Designing an antibody against a DUF2442 domain protein

A binder that covers acidic and hydrophobic side chains together has a chemical problem to solve. Burying a nonpolar group is usually favorable, but a carboxylate gives up its water readily only in exchange for hydrogen bonds or a positive charge. The site considered here, on a DUF2442 domain-containing protein from Phaeodactylibacter sp., presents both kinds of group. The binder is an antibody Fv, with each chain numbered sequentially. All structures and binding effects come from computation, and none has been measured.

Target sequence: MGIPLFLKIASIESIEGYTVRLKFNNGEVRAVDFQQFFSRERKYERTLLEDFEKFSQMEVVNGTLTWLCLGITIKDDQGREGFYAFNIDPRKLYDFGAPGEEVG

Starting design: VH: QVQLVQSGAEVKKPGASVKVSCKASGYTFTSLAISWVRQAPGQGLEWMGVILPNGETRYAQKLQGRVTMTTDTSTSTAYMELRSLRSDDTAVYYCARRLGSKSDVWGQGTTVTVSS VL: DIQMTQSPSSLSASVGDRVTITCRASEDIKLTLSWYQQKPGKAPKLLIYAASFLHTGVPSRFSGSGSGTDFTLTISSLQPEDFATYYCQQTYSGYTFGQGTKLEIK

At the start, the heavy chain meets target F52 and E53 on a helix, and target I12, S14 and E59 on strands. The light chain covers target V61, L68, C69 and F83 and forms hydrogen bonds with target E53 and Q57. Each trial is compared with the reference, the best design so far, which is initially this one.

Trial 1 makes heavy N54S + heavy R58K, and predicted binding is reduced. Serine still lies against target F52, and lysine keeps the salt bridge to target E53, but arginine's additional packing against that glutamate is gone. The broad guanidinium group may offer something beyond charge, although the smaller serine could also be responsible. The reference stands.

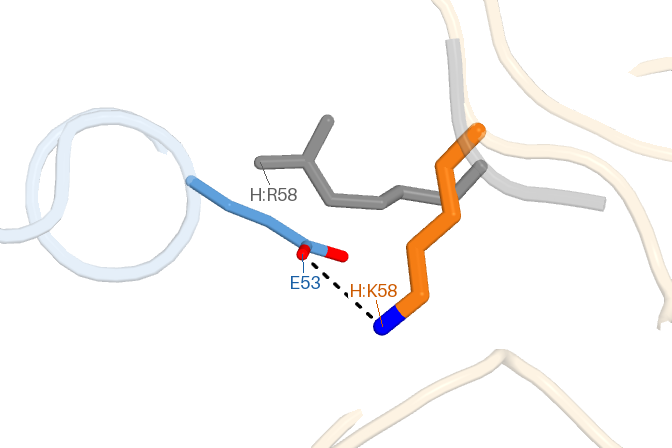
Heavy R58K beside target E53, with the old side chain gray, the new one orange and the target blue. Here and below, any dashes link polar atoms that lie close in one sampled model; the discussion ignores those that don't recur across predictions.

In trial 2, heavy S101R + light T91H is predicted to destabilize the complex severely. Heavy S101 in CDR-H3 had hydrogen-bonded to target E59, and the backbone of light T91 in CDR-L3 to target Q57. The variant cannot be placed reliably, so its contacts are unknown. Arginine might seem a natural partner for glutamate, but both new side chains are much larger and may not fit. Neither is kept.

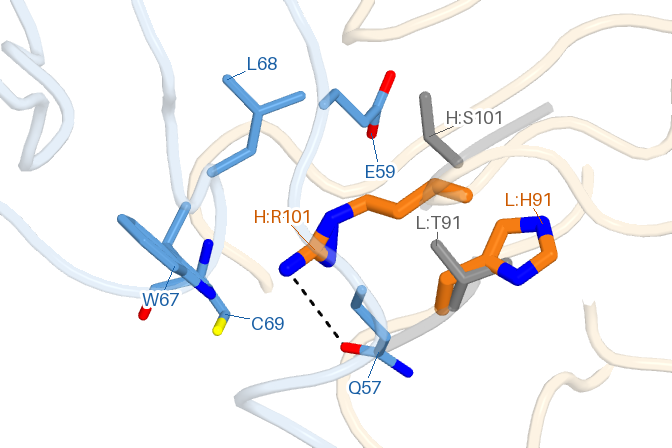
Heavy S101R + light T91H with target Q57, E59, L68 and C69.

Trial 3 combines heavy N54S + heavy L99F + heavy K102I, and predicted affinity falls sharply. Phenylalanine contacts target I12 as leucine did, but heavy position 54 now loses target F52. Isoleucine only brushes target E59, where lysine had no persistent contact. A new salt bridge from heavy R98 to target E53 does not compensate. Removing a positive charge near an acidic surface may contribute, and the set is discarded.

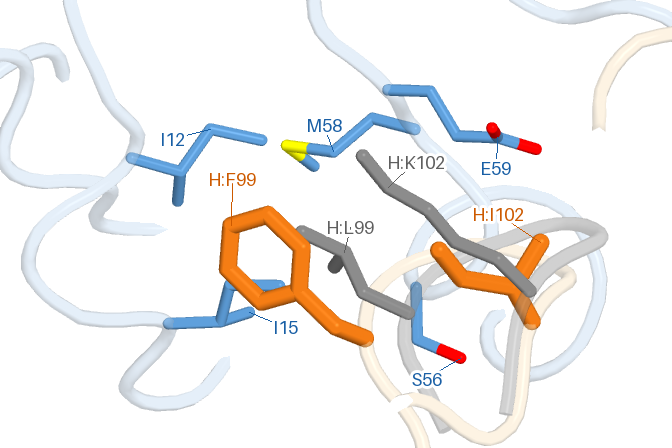
Heavy L99F + heavy K102I with target I12, I15 and E59.

Trial 4, light Y49F + light A50V + light Y95F, is predicted to bind far more weakly. No dependable binding geometry emerges. In the reference, light Y49 grazes target E59, light A50 rests against target L68, and light Y95 hydrogen-bonds to target E53 and Q57. Phenylalanine lacks the hydroxyl for such bonds, a plausible cost, though valine may also crowd the leucine. The reference is unchanged.

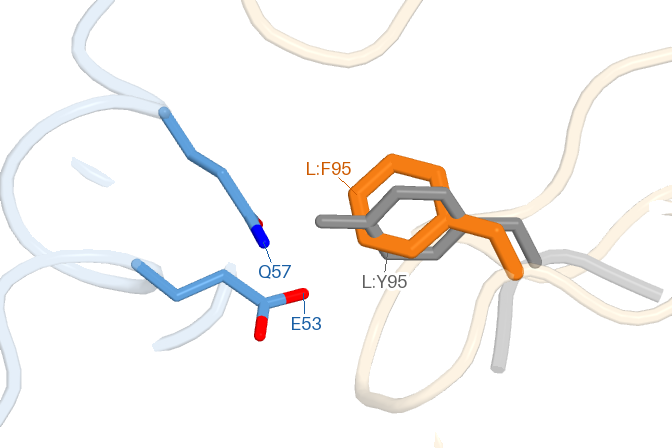
Light Y95F with target E53 and Q57.

With heavy L32A + heavy A33S in trial 5, predicted binding is improved. Neither CDR-H1 position holds a lasting contact with the target before or after. Nearby, however, heavy T30 gains a main-chain hydrogen bond with the backbone of target I15, and heavy P53 settles against the same residue, while heavy S31 loosens from target S14. The effect seems indirect, perhaps a reshaping of the loop. This design becomes the reference.

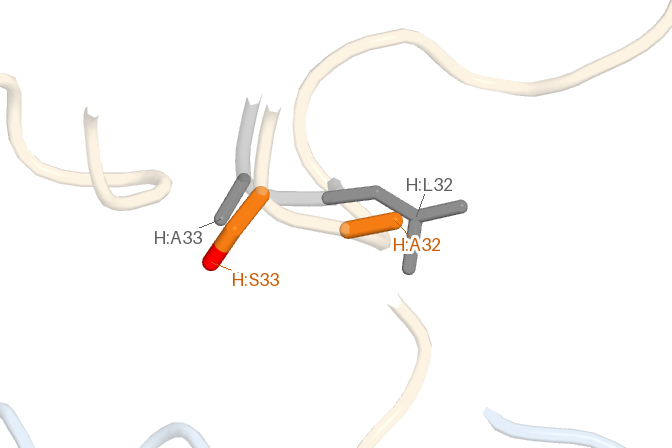
Heavy L32A + heavy A33S, with no target residue near enough to draw.

Trial 6 introduces heavy S101N + light A50G and is predicted to strengthen binding. Asparagine retains serine's hydrogen bonds to target E59, lies against that residue, and reaches the backbone of target Q57. Glycine gives up most of alanine's contact with target L68, while light Y49 closes on target E59 and heavy E56 on target F52. The amide's longer reach and the room left by glycine could each help. Both are carried forward.

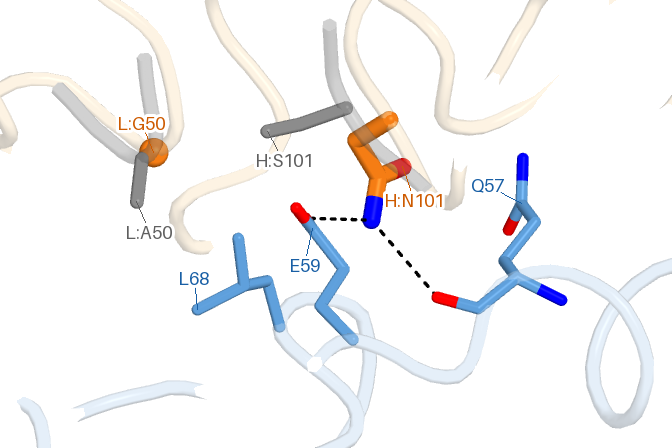
Heavy S101N + light A50G with target Q57, E59 and L68.

For trial 7, light L31S + light G50N, predicted affinity falls steeply. Light L31 in CDR-L1 had nestled against target L68 and F83 and shared a backbone hydrogen bond with the former. Serine keeps only a faint contact with F83. Asparagine does reach target L68, but light K30 loses target C69, light Y49 loses target E59, and heavy N101 loses its bond to target Q57. Polar groups probably serve this hydrophobic patch poorly, and the pair is dropped.

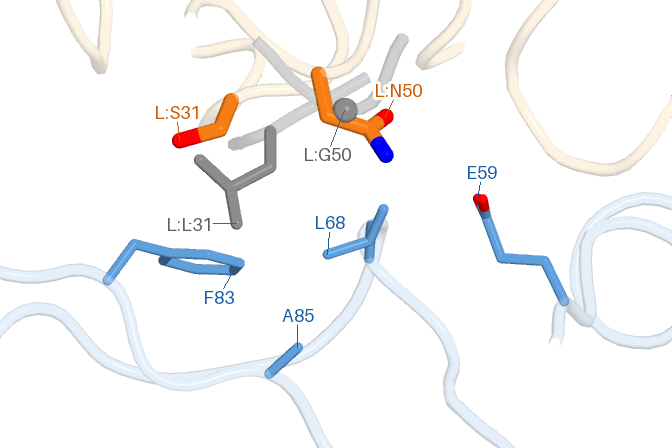
Light L31S + light G50N with target E59, L68 and F83.

Trial 8 makes heavy N101V + light F53E, which is predicted to weaken binding. Valine touches target Q57, E59 and L68 and keeps the backbone bond to E59, but cannot form asparagine's side-chain hydrogen bonds. Glutamate hardly reaches target V61, which the phenylalanine ring had covered. Each substitution appears to mismatch the polarity of its surroundings, and neither is retained.

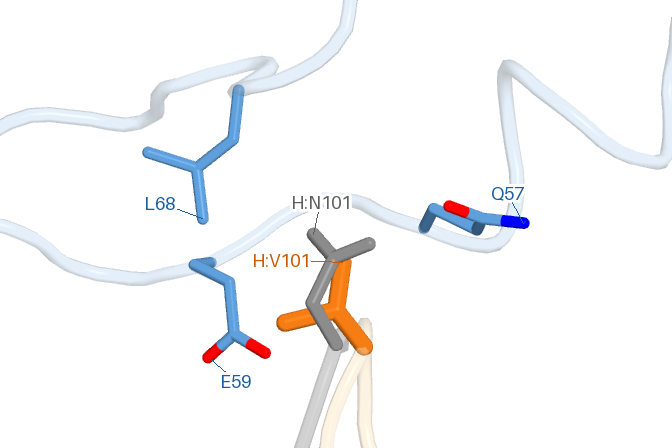
Heavy N101V with target Q57, E59 and L68.

In trial 9, heavy T57R + heavy L99P + light T91S is predicted to stabilize the complex. The substituted residues' own contacts do not explain why. Heavy position 57 stays clear of the target, heavy position 99 still only skims target E59, and light position 91 keeps its backbone bond to target Q57. Elsewhere, heavy P53 gains target S56 and the light Y92 backbone bonds to target K54, while heavy N101 packs less against target E59. Proline may stiffen CDR-H3 usefully, but no substitution can be credited alone. All three enter the reference.

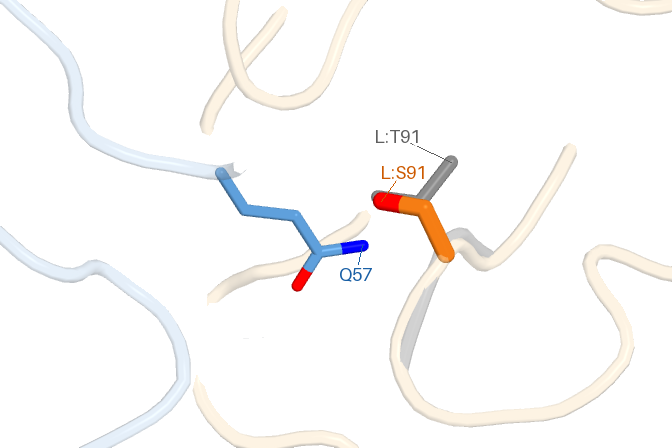
Light T91S with target Q57.

Trial 10, heavy V50P + heavy P99I, is predicted to bind more weakly. Heavy position 50 loses a marginal contact with target E53, and isoleucine skims target E59 much as proline did. Such small differences explain little, so the cost may lie in moving a backbone constraint from one loop to another. The reference stands.

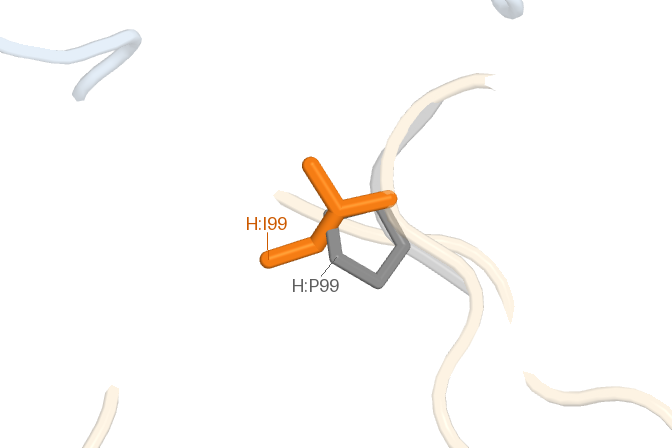
Heavy P99I, with no target residue near enough to draw.

After light Y49W + light S91G in trial 11, predicted binding is essentially unchanged. The larger ring at this framework position extends from target E59 to V61 and L68, and glycine preserves the backbone bond to target Q57. However, heavy N101 loses its contact with target L68, and light Y92 trades its hydrogen bond to target K54 for simple packing. Gains and losses may cancel, and the reference is kept.

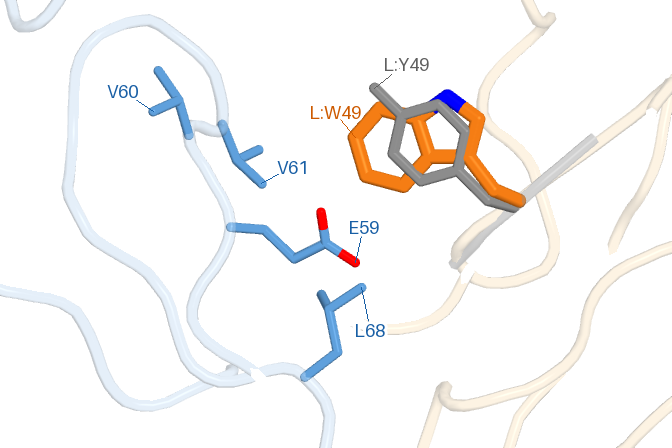
Light Y49W with target E59, V61 and L68.

Trial 12 combines heavy T28V + heavy S31N + heavy G100Y and is predicted to weaken binding greatly. Valine moves from the fringe of target E13 and S14 to target V103, and asparagine bonds to the backbone of target E13. Heavy G100 had lain lightly along target S56 to E59, whereas tyrosine meets target I12, and heavy N101 follows it there, losing its backbone bond to target E59. The bond between heavy T30 and target I15 also breaks. The ring probably cannot fit where glycine sat and displaces CDR-H3. The set is discarded.

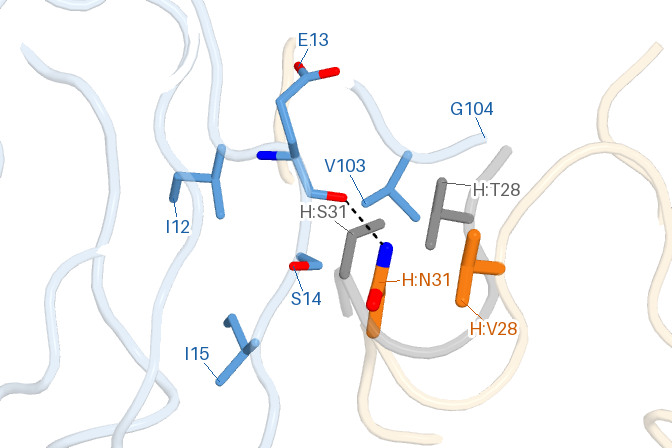
Heavy S31N + heavy T28V with target E13, S14, I15 and V103.

With heavy K102D + light Y49F in trial 13, predicted binding is greatly reduced. In the current reference heavy K102 forms a salt bridge with target E59. Aspartate makes no lasting contact and would be expected to repel the glutamate. Phenylalanine also draws back from that residue, and light Y95 loses its bond to target E53. New contacts from heavy T28 and R98 do not make up the difference, so neither substitution is kept.

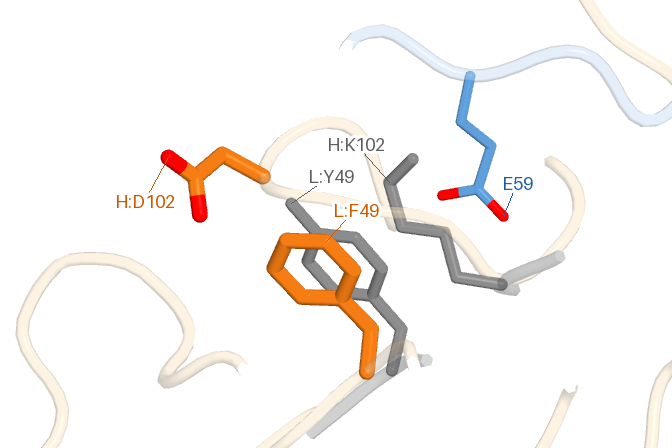
Light Y49F + heavy K102D with target E59.

Trial 14, heavy S31D + heavy V50I + light S91I, is predicted to destabilize the complex markedly. Aspartate lies against target S14, which serine only brushed, but the bond from heavy T30 to target I15 disappears. Heavy I50 loses valine's slight contact with target E53. Light I91 keeps the backbone bond to target Q57, yet heavy N101 loses target L68 and light Y49 loses target E59. Crowding at light position 91 would fit the earlier tolerance of serine and glycine and the poor showing with histidine. The reference stands.

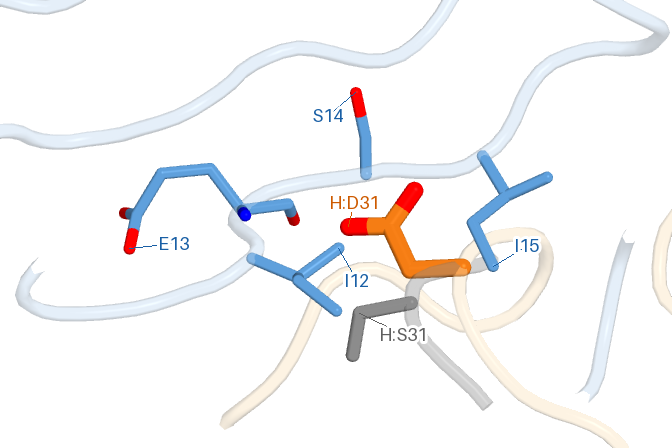
Heavy S31D with target I12, E13, S14 and I15.

Trial 15 makes light K30E + light L31I, and predicted affinity falls. Glutamate contacts target C69 and F83 as lysine did, and isoleucine still meets target L68 and F83, but the backbone hydrogen bond with L68 is lost. Branching close to the main chain may disturb that bond, and the charge reversal may also cost something. Despite a new bond from heavy N101 to target Q57, the pair is dropped.

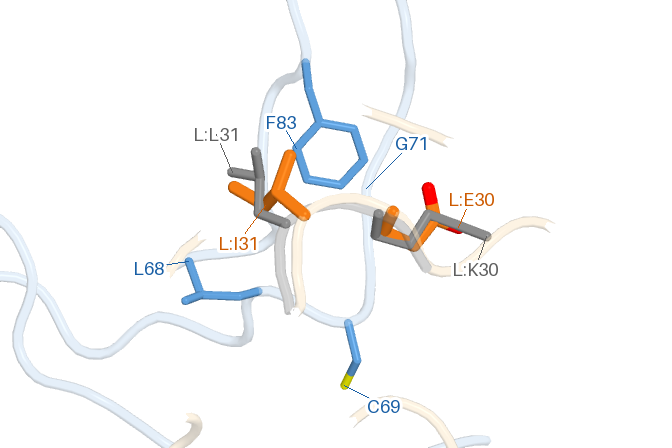
Light K30E + light L31I with target L68, C69 and F83.

In trial 16, heavy S31D + light T32L is predicted to bind more weakly. Leucine touches target L68 and C69, as threonine did, and heavy N101 shifts from target L68 toward E59. Aspartate contacts target S14 and bonds to the backbone of target I15, but heavy T30 loses its own bond there. That loss accompanies every substitution tried at heavy position 31, suggesting that serine suits the loop's arrangement. Neither change is kept.

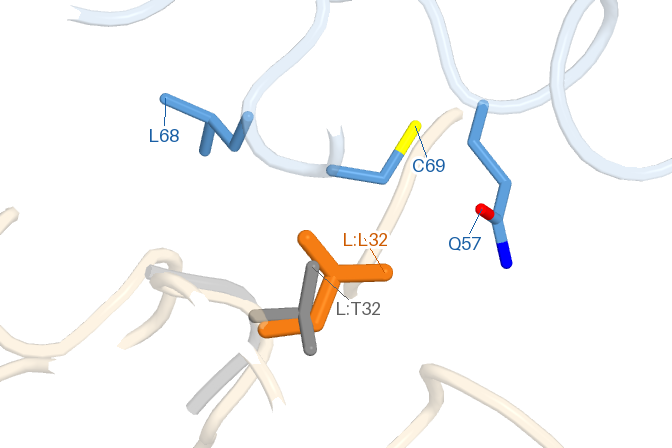
Light T32L with target Q57, L68 and C69.

The best design is therefore the one from trial 9, carrying heavy L32A + A33S + T57R + L99P + S101N and light A50G + T91S. It is predicted to bind far more tightly than the start, with a confidently modelled interface.

Final design: VH: QVQLVQSGAEVKKPGASVKVSCKASGYTFTSASISWVRQAPGQGLEWMGVILPNGERRYAQKLQGRVTMTTDTSTSTAYMELRSLRSDDTAVYYCARRPGNKSDVWGQGTTVTVSS VL: DIQMTQSPSSLSASVGDRVTITCRASEDIKLTLSWYQQKPGKAPKLLIYGASFLHTGVPSRFSGSGSGTDFTLTISSLQPEDFATYYCQQSYSGYTFGQGTKLEIK

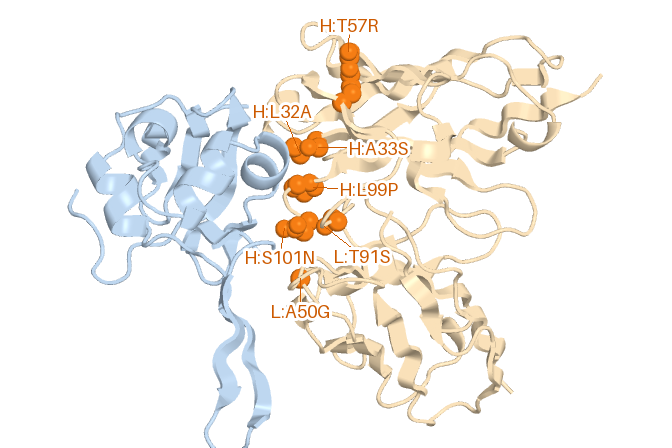
The final complex, with the target pale blue, the binder pale orange and side chains that differ from the start as orange spheres.

Because the substitutions came in groups, preferences at single positions remain inferences. Around target E53, the predictions favor arginine at heavy 58 and a tyrosine at light 95 that also bonds to target Q57. Around target E59, they favor a compact polar residue at heavy 101, lysine at heavy 102, and tyrosine or possibly tryptophan at light 49. The hydrophobic residues are covered by leucine at light 31 against target L68 and F83, phenylalanine at light 53 against target V61, and heavy L52 and N54 against target F52, with light K30 and T32 beside target C69.

The predictions also favor preserving the backbone hydrogen bonds from heavy T30 to target I15, light L31 to target L68, and heavy N101 to target E59. They disfavor bulk at heavy 100 and light 50 and 91, and added acids at heavy 31 and 102 or light 30 and 53. On this target, small side chains that let the loops settle appear more useful than large ones that add contacts of their own.